Scientist: What surface does this minibinder cover on its target, a DUF192 domain-containing protein from Gammaproteobacteria? Here are the sequences.

Target: MNNALTKIWCKIFLSTSMAFVMLTLGSIAKAEGQPQPQLPSIQLDVSGVPLEAELASTEIQRYMGLSFRKALAENSGMLFVYPSERPLTFTMRNTLIPLSIAFISAIPGTSDLVINEIQLMNVGPNQLFPSKQPAQFALEVNQGWFAANKIKPGDVIKRRWP

Starting binder: QDFYFRFAGSDTSFLEELVEFLAQQAASRGSGSDDESLEKLLAAVRRNDLAKAKKLFNEFFAKYNFSPDEYDFYYRLLFHREQ

Folding the sequences together gives this model.
Amino acid sequence: MNNALTKIWCKIFLSTSMAFVMLTLGSIAKAEGQPQPQLPSIQLDVSGVPLEAELASTEIQRYMGLSFRKALAENSGMLFVYPSERPLTFTMRNTLIPLSIAFISAIPGTSDLVINEIQLMNVGPNQLFPSKQPAQFALEVNQGWFAANKIKPGDVIKRRWP
Amino acid sequence: QDFYFRFAGSDTSFLEELVEFLAQQAASRGSGSDDESLEKLLAAVRRNDLAKAKKLFNEFFAKYNFSPDEYDFYYRLLFHREQ
């Protein structure tokens, strides 16, 4: 069986009474595209667990996020930084790897952050993941990373210094 | 990624960043550089000439062989069509 013809079959549906040559079955096509370049990263202490997080601080960096990325290293993530607290809604549009997201607020009077909630984000189009309360940050990691490290809502995030 | 992006059309720094980002994306595709196309696109965006900006955007995508997924993704970012 030819893999190239199979992919063509999945994307093309042709049906005619006498000229019908091929029946294409619908399938879920993977998003294809180039991710944004690696962003500058910082070291985080997520409830005592080290994580290297890229900083997405501009509208384009946050829009691109982890879209089209083929993989994310085990103890790596992306921290989305907003200028102020606001309701946030995330999607998995053009995202190829399963993720978890923590919605995060600043702790007043400190440079520390607190996790408000954690959600699982499965690969798939058109699903929305809204925050349940205003947040100023979001942290995306590989799905399962928070659970494997026993990280839960209420836990504190700090910047790690050498 | 963030779902509720807004086209900050009044913010020229955002539009200039977007065009620079697209230039970087085009350069990575191995085609010859054509900064003239992106300069014209930026000028149309800065003037709020939506029809010309869309035309130039479509020409840019055709020239640099972006995928349909990339086309949709960047078109939404620049021209903000509600889902």

Colleague: It covers a short helix with exposed hydrophobic side chains, the surrounding loops and a little of the nearby strands. All structures and binding effects here come from computation, not measurement.

Scientist: What does D2G/E17M do to the starting design?

Colleague: It ranks far worse, with no reliable binding pose. The binder's Asp2 ordinarily lies against the target's Arg62 and hydrogen-bonds to Tyr82, while binder Glu17 hydrogen-bonds to target Thr58. Neither replacement offers an equivalent polar group.

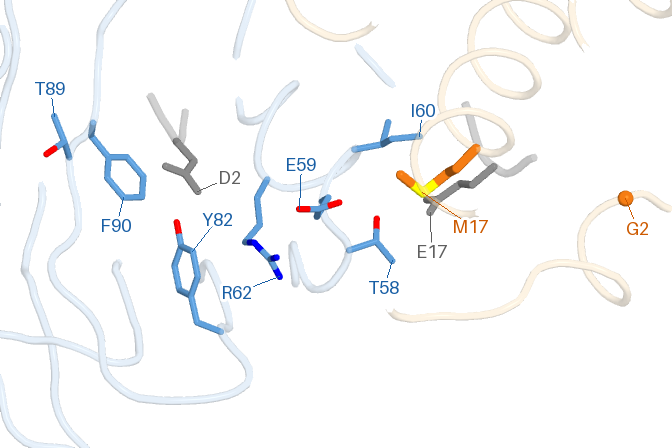
D2G/E17M on the earlier pose near target Thr58, Arg62 and Tyr82, with old side chains gray, new ones orange and target residues blue. The close-ups each come from a single predicted structure, whose polar contacts are dashed; some don't hold up in repeat predictions, and the text doesn't count them.

Scientist: And F3R/E17K/F73M?

Colleague: Predicted binding is reduced. Arginine gives up binder Phe3's contacts with the target's Thr89, Phe90, Thr91 and Leu128, and lysine loses the bond to target Thr58. Methionine preserves much of binder Phe73's packing but misses target Arg93 and Asn94.

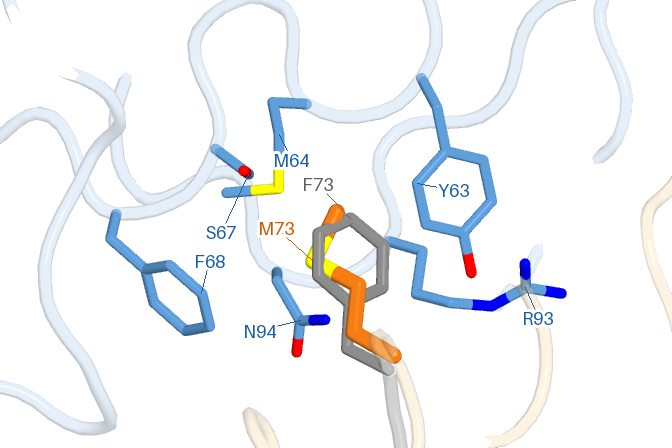
F73M beside target Tyr63, Met64, Phe68 and Arg93.

Scientist: How does D69G/E70R fare?

Colleague: The modelled interaction gets much weaker, and the binder has no dependable placement. Both original acids, in binder helix 4, hydrogen-bond to the target's loop backbone, at Glu32 and Gln34. Removing one and reversing the other's charge may undo that attachment.

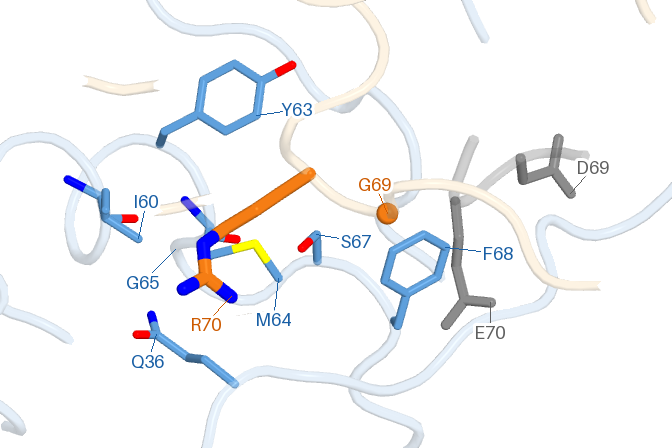
D69G/E70R on the earlier pose near target Met64, Ser67 and Phe68.

Scientist: What about Q1M/E17I?

Colleague: It is expected to hurt badly, and the pose becomes uncertain. The binder's Gln1 hydrogen-bonds with the target's Thr91, Arg93, Thr95 and Glu140, partly through its backbone. Hydrophobic replacements cannot reproduce the side-chain bonds of either binder Gln1 or Glu17.

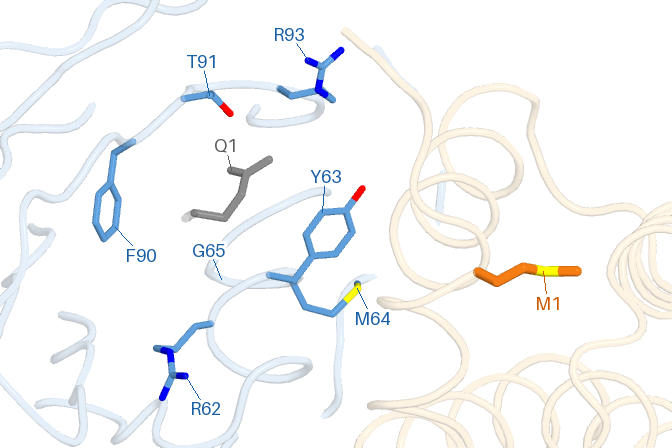
Q1M on the earlier pose near target Tyr63, Thr91 and Arg93.

Scientist: What happens with F7E/R76E?

Colleague: It is predicted to stabilize the complex and becomes the current lead. The binder's Arg76 sits beside the target's Arg93, positive against positive, whereas glutamate forms a salt bridge. That is the likely gain, though the substitutions are not separated. Binder position 7 has no lasting target contact either way, and binder Gln1 loses its contacts.

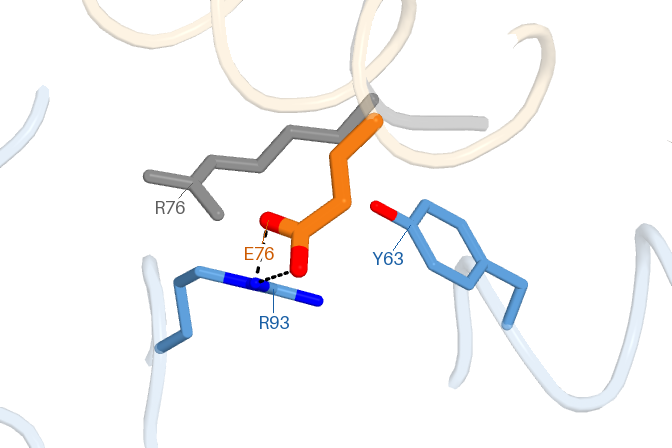
R76E beside target Tyr63 and Arg93.

Scientist: From that lead, what does E17L/L77A do?

Colleague: Predicted binding falls sharply, leaving no convincing pose. Leucine cannot make binder Glu17's hydrogen bond, and alanine is probably too short to replace binder Leu77 against the target's Tyr63.

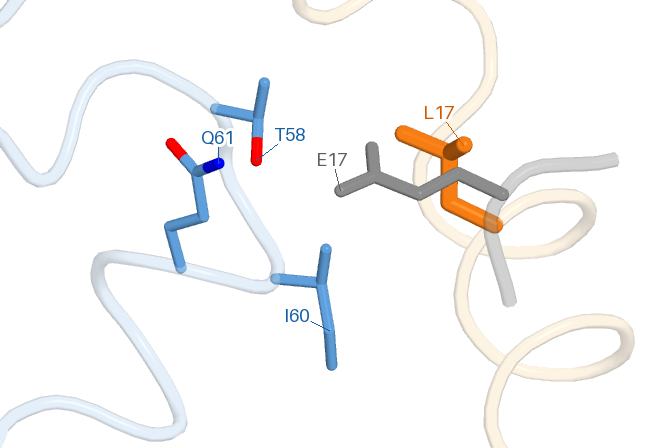
E17L near target Thr58, Ile60 and Gln61.

Scientist: And the step with E17Q/F21V?

Colleague: It ranks far worse. Glutamine retains the bond to target Thr58, but where binder Phe21 spans the target's Gln36, Ile60 and Met64, valine reaches only Met64. The binder shifts, and its Phe73 leaves target Arg93. Losing the ring seems the likelier cause.

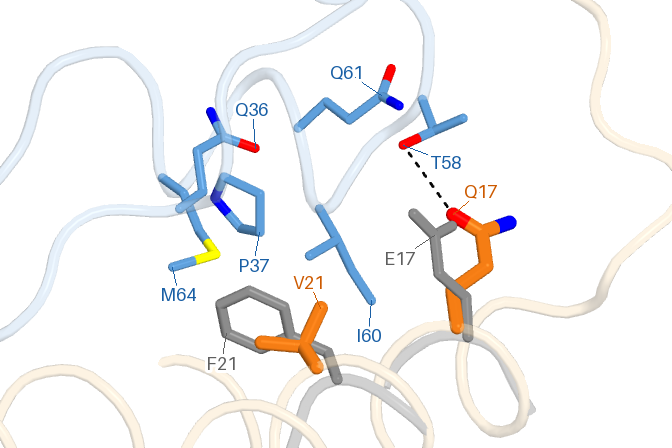
E17Q/F21V near target Gln36, Thr58, Ile60 and Met64.

Scientist: What comes of L18P/Q25I?

Colleague: The pair is predicted to destabilize the complex greatly, with no trustworthy pose. Binder Leu18 rests on target Ile60, while binder Gln25 only grazes target Gln34 and Pro35. Proline lacks a backbone NH and may disrupt the binder's first helix.

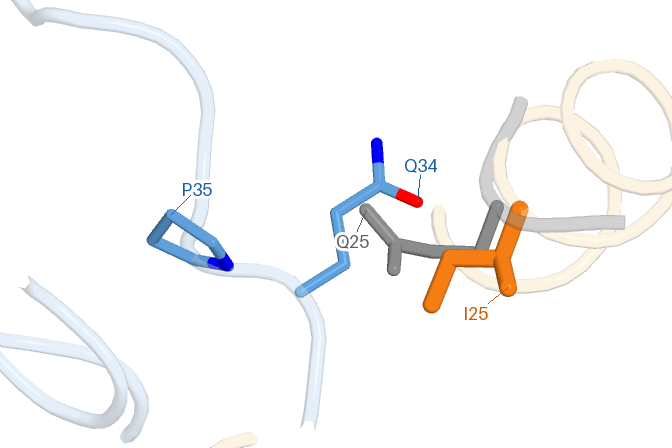
Q25I on the earlier pose near target Gln34 and Pro35.

Scientist: How about E17T/E70R?

Colleague: The modelled interaction is much weaker, and its geometry is unresolved. Threonine may be too short to bond with target Thr58. Arginine is a poor chemical substitute for binder Glu70, which bonds to the target's Gln34 backbone and lies against Gly33 and Phe68.

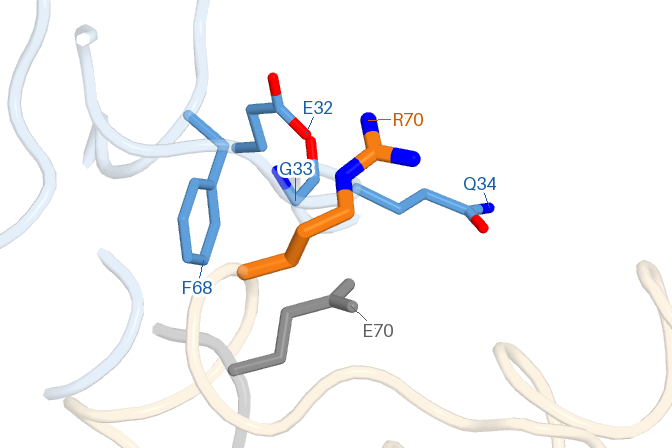
E70R on the earlier pose near target Gly33, Gln34 and Phe68.

Scientist: What does Q1N/S10Y/D72E give?

Colleague: Predicted binding is improved, so these join the current lead. Where binder Gln1 has come loose, Asn1 hydrogen-bonds with the target's Thr91, Arg93 and Glu140, and binder Asp2 regains target Arg62 and Tyr82. The shorter amide may seat the chain's end better. Binder positions 10 and 72 have no steady contacts, though they could contribute indirectly.

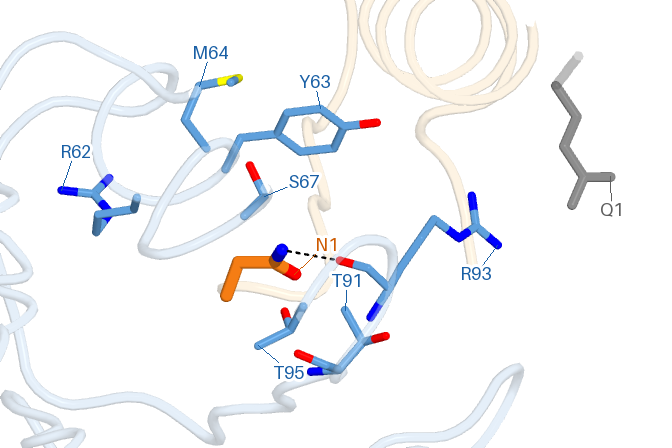
Q1N near target Thr91, Arg93 and Thr95, with the old binder laid onto the new pose.

Scientist: And D2S/F21I on that design?

Colleague: It is expected to hurt greatly, and no clear pose emerges. Serine cannot keep the salt bridge that binder Asp2 now makes with target Arg62. Isoleucine is hydrophobic but lacks the reach of binder Phe21's ring.

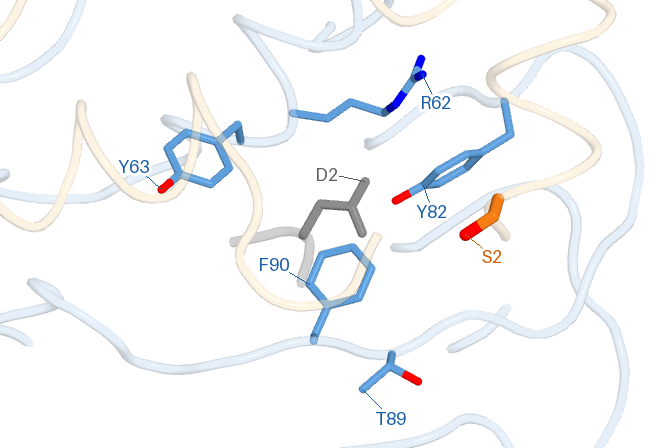
D2S on the earlier pose near target Arg62 and Tyr82.

Scientist: What is the result of N1M/L77R?

Colleague: The variant ranks far worse and cannot be placed reliably. Methionine removes binder Asn1's amide, and arginine brings charge to where binder Leu77 meets the ring of target Tyr63. Either could be responsible.

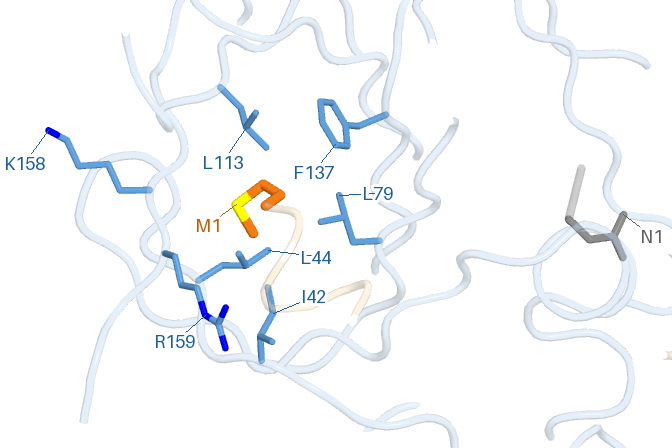
N1M on the earlier pose, with target Ile42, Leu44, Leu79 and Phe137 among the residues drawn.

Scientist: What about V45L/A53G?

Colleague: The modelled interaction gets stronger, and the current lead takes both substitutions. They sit in binder helices 2 and 3, without steady target contact before or after. Binder Gln24 newly meets target Pro37, but the contacts do not really explain the gain.

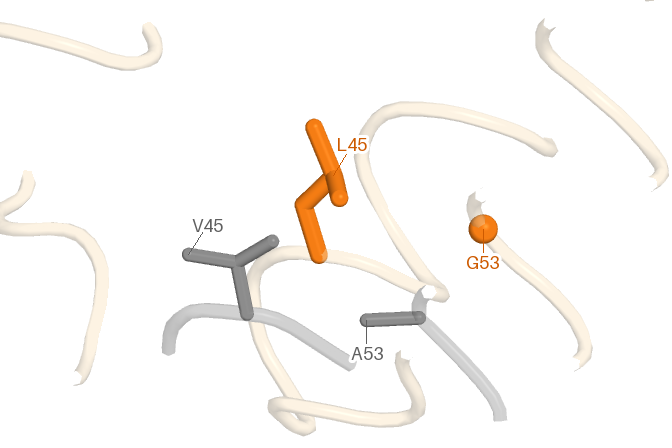
V45L/A53G, with no target residue close enough to draw.

Scientist: How does F14K/Y74F compare?

Colleague: Predicted binding is greatly reduced. Lysine gains a salt bridge with target Glu59 but gives up binder Phe14's packing on target Ile60. Binder position 74 still touches target Met64 without its hydroxyl. The new charge pair apparently cannot offset the losses.

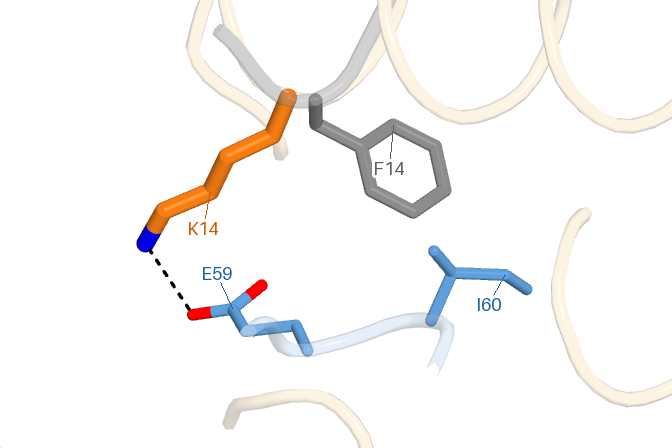
F14K beside target Glu59 and Ile60.

Scientist: And Y4N/Q25M/L77F?

Colleague: That ranks far worse. Binder Tyr4 now hydrogen-bonds to the target's Glu59 and leans on Tyr63, whereas asparagine only brushes Tyr63. Binder Met25 hardly engages, and Phe77 extends to target Glu59 and Ile60. Despite some new contacts, binder Ser28 and Ser67 lose their bonds to target Gln34 and Glu32, suggesting a poorer overall fit.

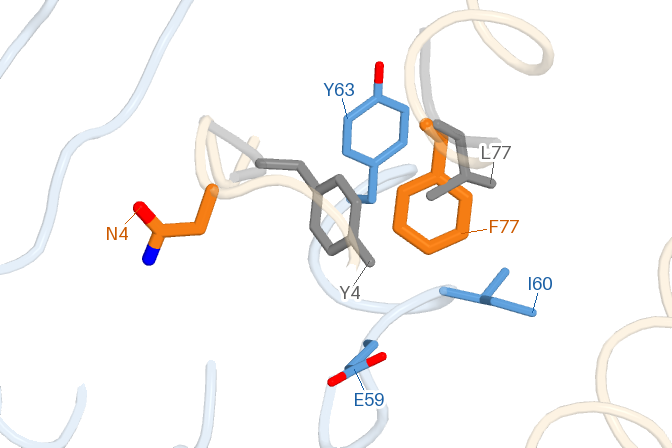
Y4N/L77F near target Glu59, Ile60 and Tyr63.

Scientist: What does F21A/E70A do?

Colleague: It is predicted to destabilize the complex severely. Neither alanine keeps the original contacts. The binder moves, its Leu18 leaves target Ile60, and its Ser28 and Ser67 lose their bonds to the target's loop. The larger side chains may brace their neighbours.

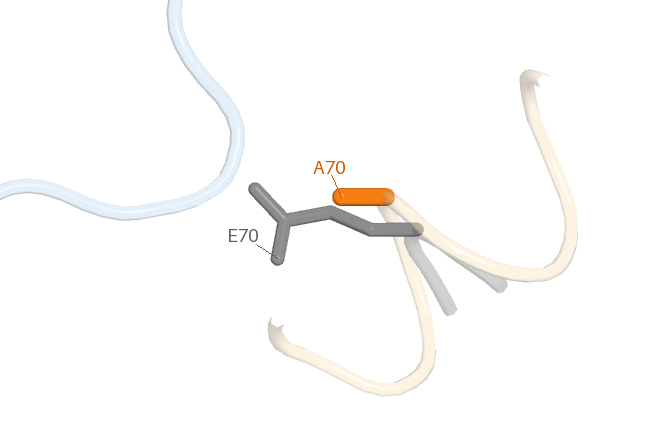
E70A, with the old binder laid onto the new pose and no target residue close enough to draw.

Scientist: And Y4F/F14Y?

Colleague: It is expected to hurt. Without its hydroxyl, binder Phe4 cannot hydrogen-bond to the target's Glu59, and it also leaves Tyr63. Binder Tyr14 keeps the old packing partners, though the pose shifts. Position 4 is the likelier cause, but it is not isolated.

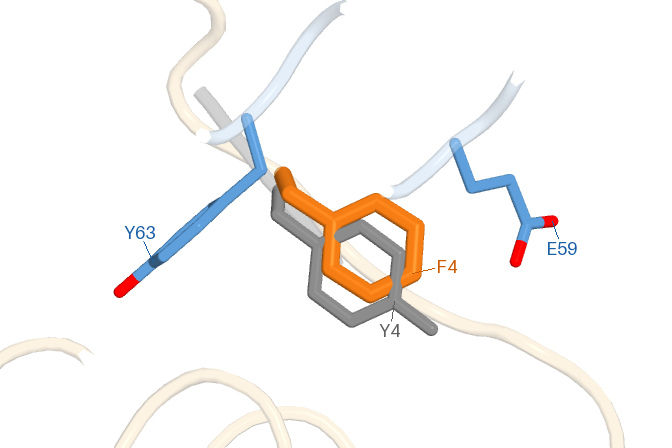
Y4F near target Glu59 and Tyr63, with the old binder laid onto the new pose.

Scientist: Which design is best overall?

Colleague: The one carrying Q1N/F7E/S10Y/V45L/A53G/D72E/R76E. It ranks far better than the start, and its interface is confidently predicted.

Final binder: NDFYFREAGYDTSFLEELVEFLAQQAASRGSGSDDESLEKLLAALRRNDLAKGKKLFNEFFAKYNFSPDEYEFYYELLFHREQ

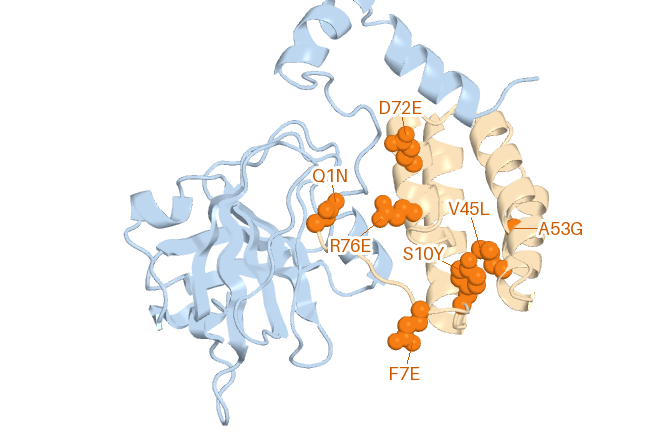
The final complex, target pale blue and binder pale orange, with side chains that differ from the start as orange spheres.

Scientist: So what does this target want from a binder?

Colleague: The predictions favor hydrophobic cover over the target's Ile60, Tyr63 and Met64, supplied by the binder's Phe14, Leu18, Phe21, Phe73, Tyr74 and Leu77. At the binder's N-terminus they favor a small amide at 1, an acid at 2 facing target Arg62, an aromatic ring at 3, and tyrosine at 4 facing target Glu59. Around the edge, binder Glu17 suits target Thr58, binder Asp69 and Glu70 suit the loop backbone, and an acid at binder 76 complements target Arg93.

Since substitutions come in groups, each preference is an inference. The predictions argue against shrinking the binder's Phe21, putting proline in its first helix, trading its hydrogen-bonding side chains for hydrophobic ones, or placing positive charge on the hydrophobic patch or beside target Arg93.